Scientist: Which surface does this minibinder cover on its target, a DUF6265 domain-containing protein from a Rhodothermales bacterium?

The target is MRTLAPILLIFAAAFTRCEESRNLYSAEPAIHDSASEPLDLARLSWMQGYWTGEQDGTRMEEVWLPARGNVMVGMHVDLFASGRSFFEYLRIEQRGDTLVFHASPRGRPPTPFIASGVTDSSVTFENLAHDFPQMIAYRVDRAGRLHARISGQGDGEEQSSEWIWSRSDLPRP

The starting binder is MKPPLSAHAFSRADMEAELRELTREAEENPGAPNHEEFSRLIRAAKEEHENGSPIEWMAALGAVLQV

Co-folded model of the target and the binder:
């Protein structure tokens, strides 16, 4: 994990820092400055695109539009072998010095999650008051695949679920 | 456990809403060829919602949606 030290040295205004390459996930002094740095939607440009995957006969699609103003809008669709679908509207919203992830299953009122860490290739959002998950994490790997992971406590045990997409092109009609 | 449903933030209220709509669908279509299996999976999903963890309710919902 690595933050851009020159950017952090330019403290004429509020500034952000979190991440760093990936040594043994160690905590070092520079990592702690994420608590004092503004998080910026531009740090999430690696998420934008159309993403597809498949698990157990279910096709999964997720799209993230580029950041515009204070928001990055997305959508998620599961298409089951039965022909049924499930979908979520998604957005990541800039709120002052932090980012808020919202997921709206079938368009219902969203559950918000507050960003707790950002690197050049990953982001973590948390809501410790939520029953499950308490954490939503995205990362892009060296092969350019998008990973999403939800995790938290369920029935007194740590539980998680993870899925992987590849970058793709939207189908033409 | 491998839920076919890949929801990011699926709350207890979301599960309740899904089960309500699937129950209504089953009740409106008693002659459907898959009615018995569909209804059975909905009952199993209601039980998981009451007694299981969120990952288990999501898996049970995914099973309903595969039918």
């Amino acid at each position: 994990m690595r933050t851009l030290a020159p950017i952090l040295l330019i403290f004429a205004a509020a500034f952000t820092r979190c991440e760093e390459s990936r040594n043994l996930y160690s905590a070092e002094p520079a990592i702690h400055d994420s608590a004092s740095e503004p998080l910026d939607l531009a740090r999430l440009s690696w998420m934008q695109g159309y993403w597809t995957g498949e698990q157990d006969g279910t096709r999964m699609e997720e799209v993230w539009l580029p950041a515009r103003g204070n928001v990055m809008v997305g959508m998620h669709v599961d298409l089951f072998a039965s022909g049924r679908s499930f979908f979520e509207y998604l957005r990541i919203e800039q709120r002052g010095d932090t980012l808020v992830f919202h997921a709206s299953p079938r368009g219902r009122p969203p559950t918000p999650f507050i960003a707790s860490g950002v690197t050049d290739s990953s982001v973590t959002f948390e809501n410790l008051a939520h029953d499950f998950p308490q954490m939503i994490a995205y990362r892009v790997d060296r092969a350019g695949r998008l990973h999403a992971r939800i995790s938290g406590q369920g029935d007194g045990e740590e539980q998680s679920s993870e899925w992987i997409w590849s970058r793709s092109d939207l189908p033409r009609p | 456990m491998k839920p076919p449903l890949s929801a990011h933030a699926f709350s207890r209220a979301d599960m309740e809403a899904e089960l309500r709509e699937l129950t209504r669908e089953a009740e409106e279509n008693p002659g459907a060829p898959n009615h018995e299996e569909f209804s059975r999976l909905i009952r199993a999903a209601k039980e998981e919602h009451e007694n299981g963890s969120p990952i288990e309710w999501m898996a049970a919902l995914g099973a309903v949606l595969q039918v």

Colleague: Mostly a face of strands, mixing aromatic and acidic residues, with arginines nearby. The binder lays its N-terminal loop across it, and its helices add contacts. Nothing has been assayed: both structures and binding effects are computed.

Scientist: What does F38Y+L65Q+V67I do?

Colleague: Predicted binding is reduced, so the start remains the incumbent. In the binder's third helix, Gln65 trades leucine's packing against target Arg84 for a backbone hydrogen bond. Binder Tyr38 also bonds to that arginine, while Ile67 stays peripheral. Polar contacts may not repay the lost packing.

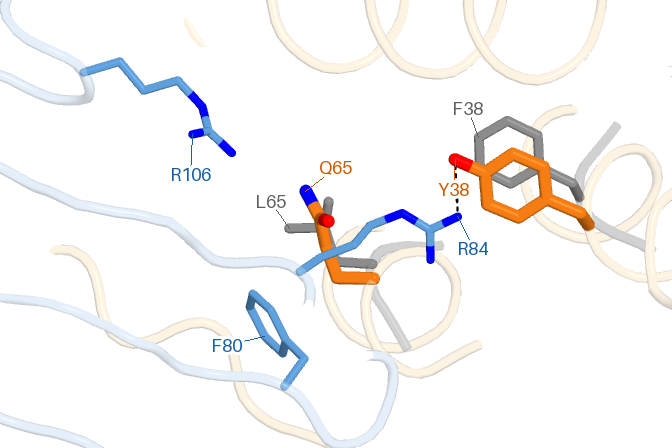
L65Q and F38Y near target Phe80 and Arg84, with old side chains gray, new ones orange and target residues blue. In every panel, a dashed line is a polar contact in that particular model; the text goes by what most predictions agree on, which may be fewer bonds.

Scientist: And L5F+H8K+A9V, in the N-terminal loop?

Colleague: This mutant is a better predicted binder and becomes the incumbent. Binder Lys8 makes a salt bridge with target Glu62, where histidine made a hydrogen bond. Binder Phe5 reaches target Asp78 and Phe80 besides Phe86, and binder Val9 adds target Ala103. Charge pairing and fuller packing probably help, though no mutation is isolated.

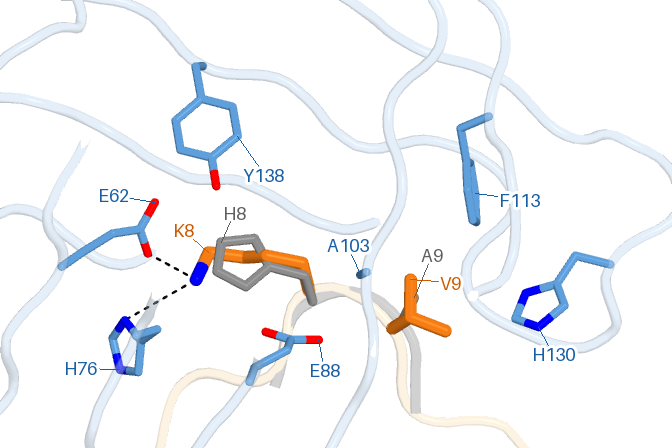
H8K and A9V with target Glu62, Glu88, Ala103 and Phe113.

Scientist: What about V9L+E18S?

Colleague: Predicted affinity decreases. Binder Leu9 touches more of the target, but in the first helix, Ser18 offers only a hydrogen bond to target Arg106, where glutamate paired with both Arg106 and Arg108. That loss may outweigh the added packing.

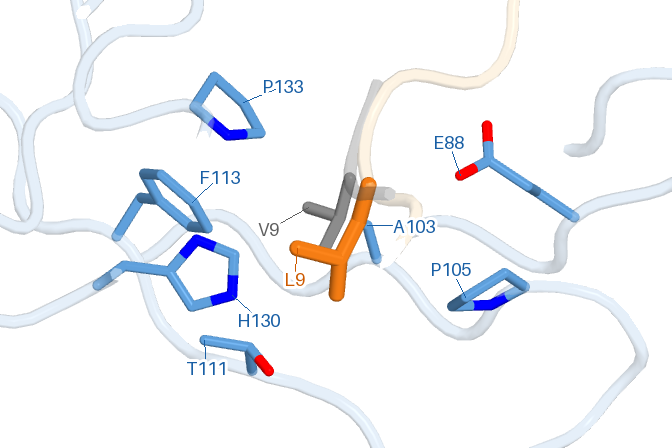
V9L among target Ala103, Pro105, Thr111 and Phe113.

Scientist: How does P54I+M58R fare, in the third helix?

Colleague: Predicted binding is weaker. Binder Ile54 meets target Phe132 as proline does, but binder Arg58 gives up methionine's fit against target Ile150 and Trp163. A charge probably suits that nonpolar patch poorly.

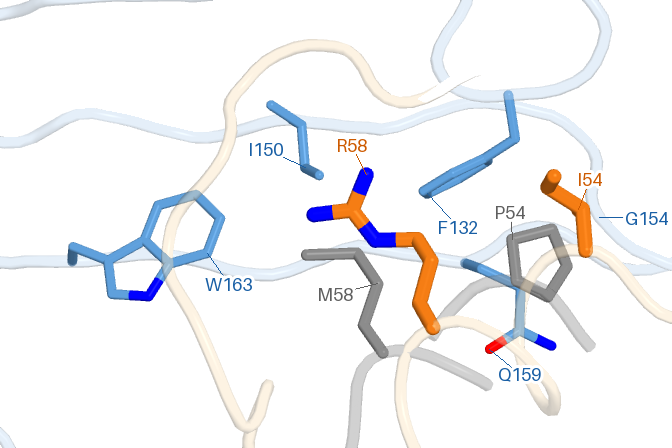
P54I and M58R near target Phe132, Ile150 and Trp163.

Scientist: And A17V+M58L?

Colleague: Predicted binding is essentially unchanged, and the incumbent stays. Binder Val17 rests more fully against target Arg108, while binder Leu58 leaves target Trp163 and only grazes Ile150. Either these effects cancel or methionine's packing matters little.

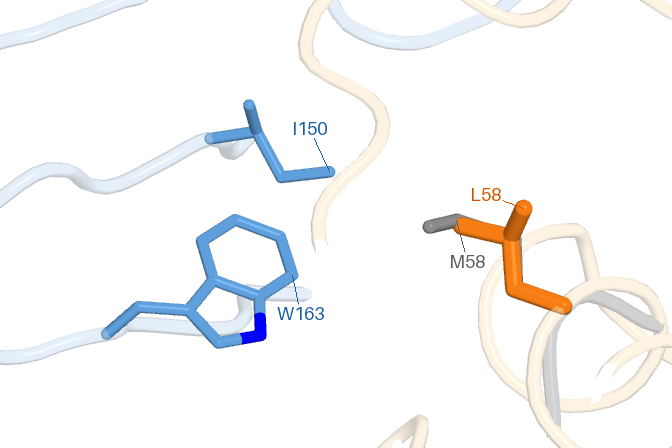
M58L beside target Ile150 and Trp163.

Scientist: What happens with V9Y+E18Q+Q66W?

Colleague: Predicted affinity decreases sharply. Binder Gln18 hydrogen-bonds to target Arg106 but forms no salt bridges. Binder Tyr9 exchanges target Ala103 for Thr111, and binder Trp66 loses a hydrogen bond to target Thr58. Lost charge and added bulk could both contribute.

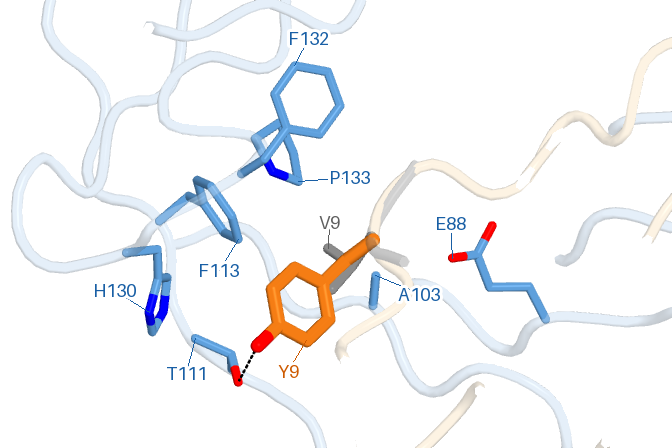
V9Y near target Ala103, Thr111 and Phe113.

Scientist: And P54F+L65E?

Colleague: It is a far poorer predicted binder. Both third-helix positions keep their target partners, so those contacts explain little, but the binder shifts on the target. Placing a carboxylate against target Phe80 may be costly, despite the neighboring Arg84.

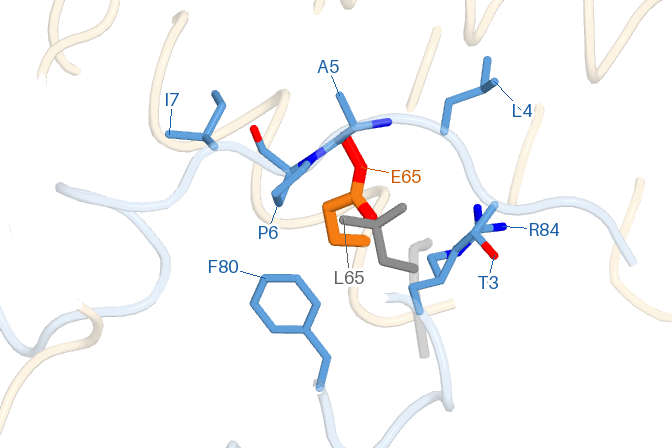
L65E with target Phe80, Arg84 and the stretch from Thr3 to Ile7.

Scientist: What does F5Y+S11P+E18R do?

Colleague: Predicted binding is much weaker. Binder Arg18 puts a positive charge beside target Arg106, probably turning attraction into repulsion. In the binder's loop, Tyr5 loses target Phe86, although the new proline reaches target Pro105.

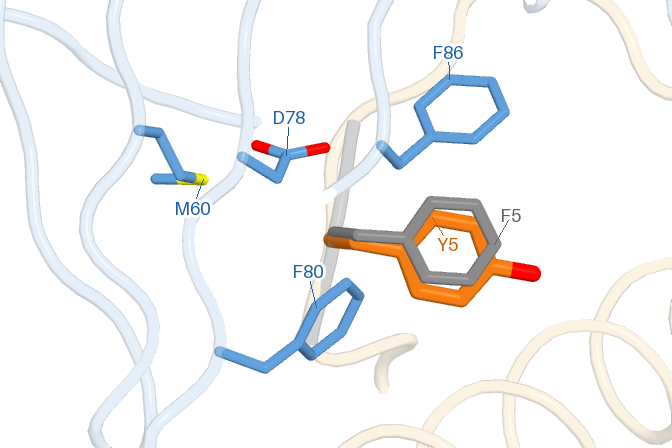
F5Y near target Asp78, Phe80 and Phe86.

Scientist: How about K8E+L65W?

Colleague: This pair is expected to reduce affinity. Binder Glu8 replaces the salt bridge with a negative charge close to target Glu62 and Glu88. Binder Trp65 gains target Phe86, but repulsion may mask any benefit.

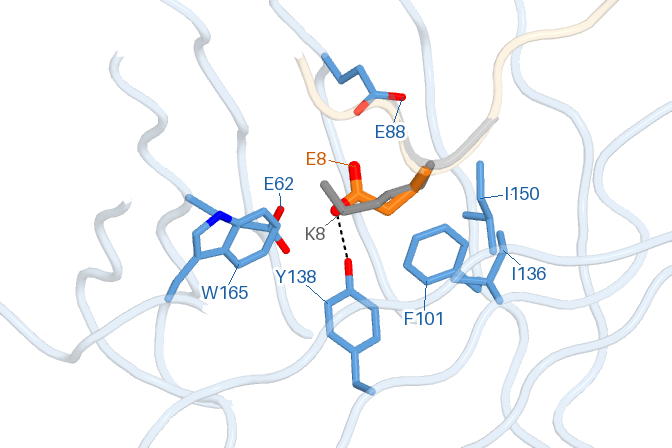
K8E among target Glu62, Glu88 and Tyr138.

Scientist: And A7F+K8F+E25W?

Colleague: Predicted binding is reduced. The binder's loop appears to slip: Phe7 moves toward target His76 and Trp165, the lysine's former neighbors, while binder Phe8 takes over target Phe86. Salt bridges from binder positions 8 and 25 to target Glu62 and Arg84 disappear, a plausible cost.

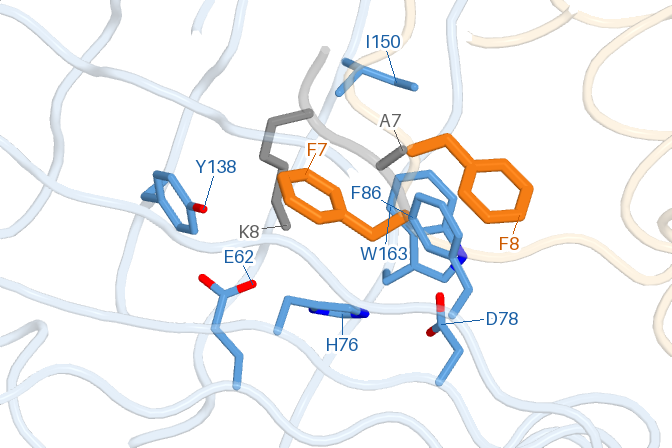
K8F and A7F near target Glu62, His76 and Phe86, with the old binder overlaid on the new pose.

Scientist: What comes of D14R+I55Y?

Colleague: The mutant is a poorer predicted binder. In the binder's first helix, Arg14 faces target Arg108 with like charge, where aspartate made a salt bridge. Binder Tyr55 also largely loses isoleucine's packing against target Phe132, Gln159 and Ser160. Either could be responsible.

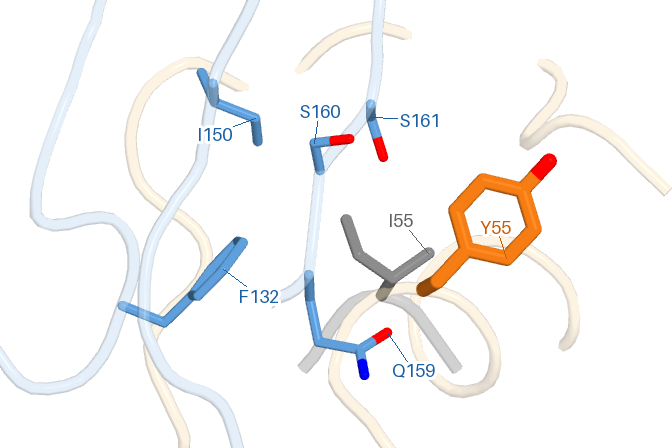
I55Y near target Phe132, Gln159 and Ser160.

Scientist: And A17Q+L22W+F38W?

Colleague: Predicted affinity decreases. Binder Gln17 hardly engages the target. Both tryptophans lie against target Arg84, which loses its salt bridge with binder Glu25 and its contact with binder Leu65. The large rings may crowd out those partners.

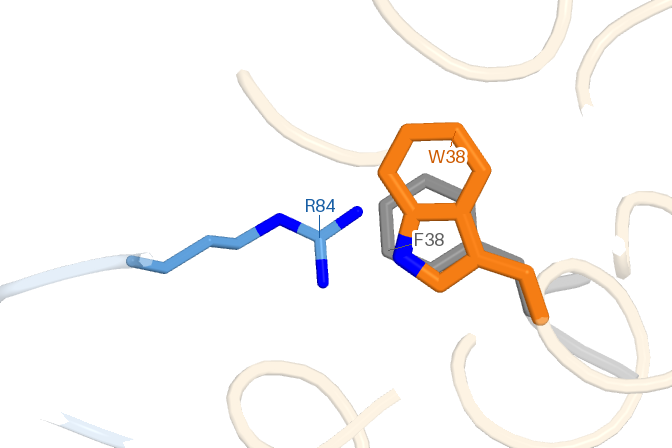
F38W beside target Arg84.

Scientist: What about F5H+V9I?

Colleague: Predicted binding is weaker. The more polar binder His5 loses phenylalanine's packing against target Asp78, Phe80 and Phe86. Binder Ile9 gains nonpolar neighbors but drops a backbone hydrogen bond to target Glu88, so the loop may sit less securely.

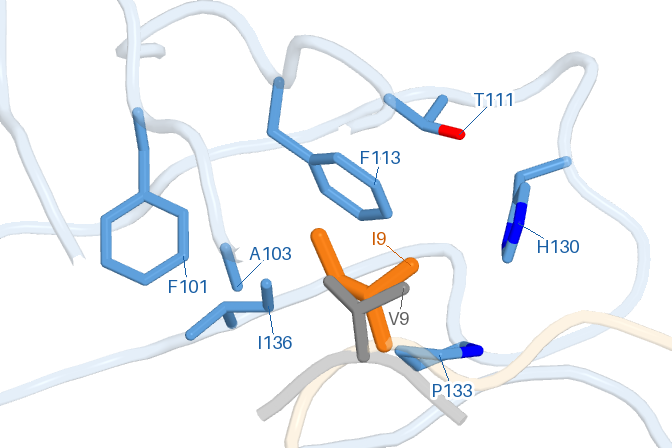
V9I among target Phe101, Ala103, Phe113 and Ile136.

Scientist: And K8Q+I55Q+L65V?

Colleague: Predicted binding is greatly reduced. Neutral binder Gln8 loses the salt bridge to target Glu62 and most of lysine's packing. Binder Gln55 lets go of target Ser160, and the shorter binder Val65 no longer reaches target Arg84. These losses probably accumulate.

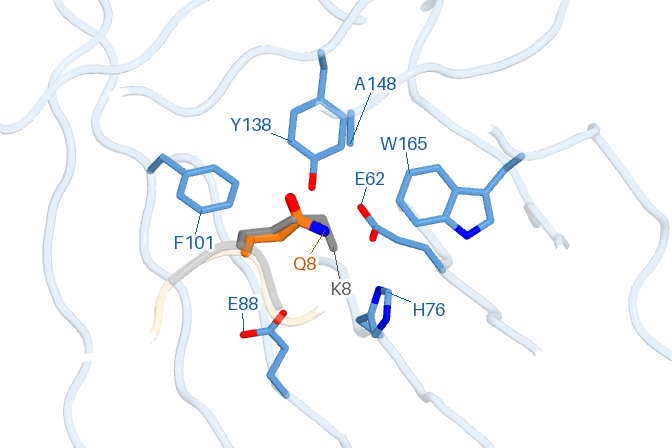
K8Q near target Glu62, Glu88 and Tyr138.

Scientist: How does A7P+L65F fare?

Colleague: Predicted binding is improved, and this mutant becomes the incumbent. Binder Phe65 keeps target Phe80 and Arg84 and adds Phe86, extending an aromatic cluster. Binder Pro7 touches target Phe86 as alanine does, and may stiffen the loop. Their contributions cannot be separated.

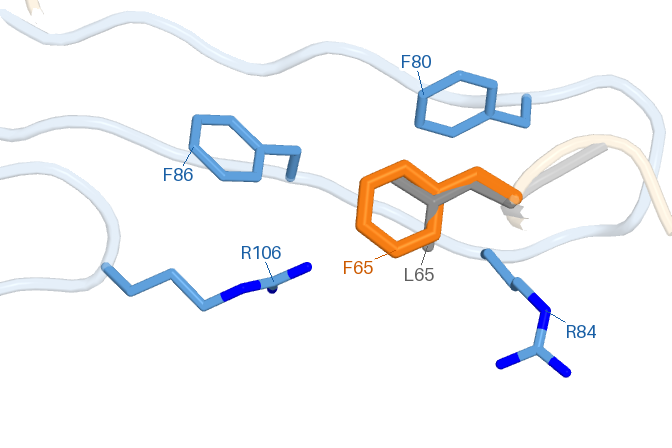
L65F with target Phe80, Arg84 and Phe86.

Scientist: And R12K+G62L+F65L?

Colleague: These mutations are expected to reduce affinity substantially. Binder Leu65 gives up target Phe86, and binder Lys12 loses arginine's backbone hydrogen bond to target Asp131. Binder Leu62 gains packing against target Phe80, though bulk in place of glycine might disturb the fit.

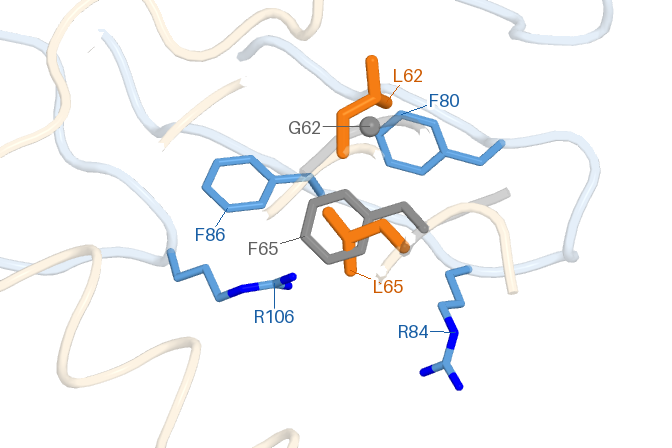
F65L and G62L near target Phe80, Arg84 and Phe86.

Scientist: Which design is best overall?

Colleague: The one carrying L5F+A7P+H8K+A9V+L65F, a far better predicted binder than the start, with a confidently modelled interface.

Its sequence is MKPPFSPKVFSRADMEAELRELTREAEENPGAPNHEEFSRLIRAAKEEHENGSPIEWMAALGAVFQV

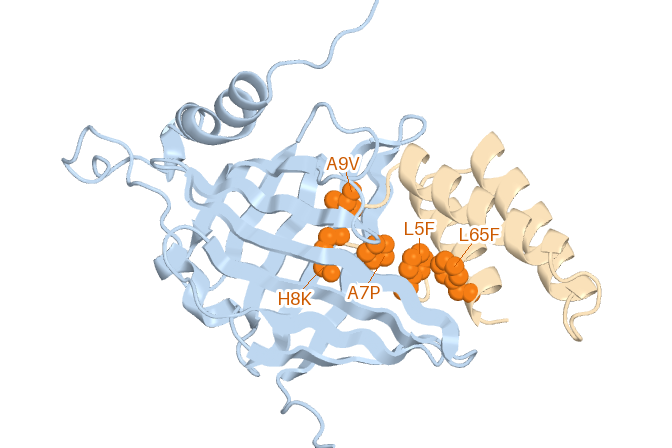
The final complex, with the target pale blue, the binder pale orange and side chains that differ from the start as orange spheres.

Scientist: So what does this target want from a binder?

Colleague: The mutations come in groups, so single-position lessons are inferences. The predictions favor matched charges: lysine at binder position 8, beside target Glu62 and Glu88, and acidic residues at binder positions 14, 18 and 25, facing target Arg108, Arg106 and Arg84.

They also favor phenylalanine at binder positions 5 and 65, against target Phe80 and Phe86. The binder's loop does best with Pro7 and a compact Val9, and its third helix with nonpolar residues at 55 and 58.

They disfavor neutralizing or reversing those charges, polar residues at binder positions 5 and 65, and tryptophans crowded around target Arg84. Extra contacts from a larger side chain do not appear to make up for a lost salt bridge.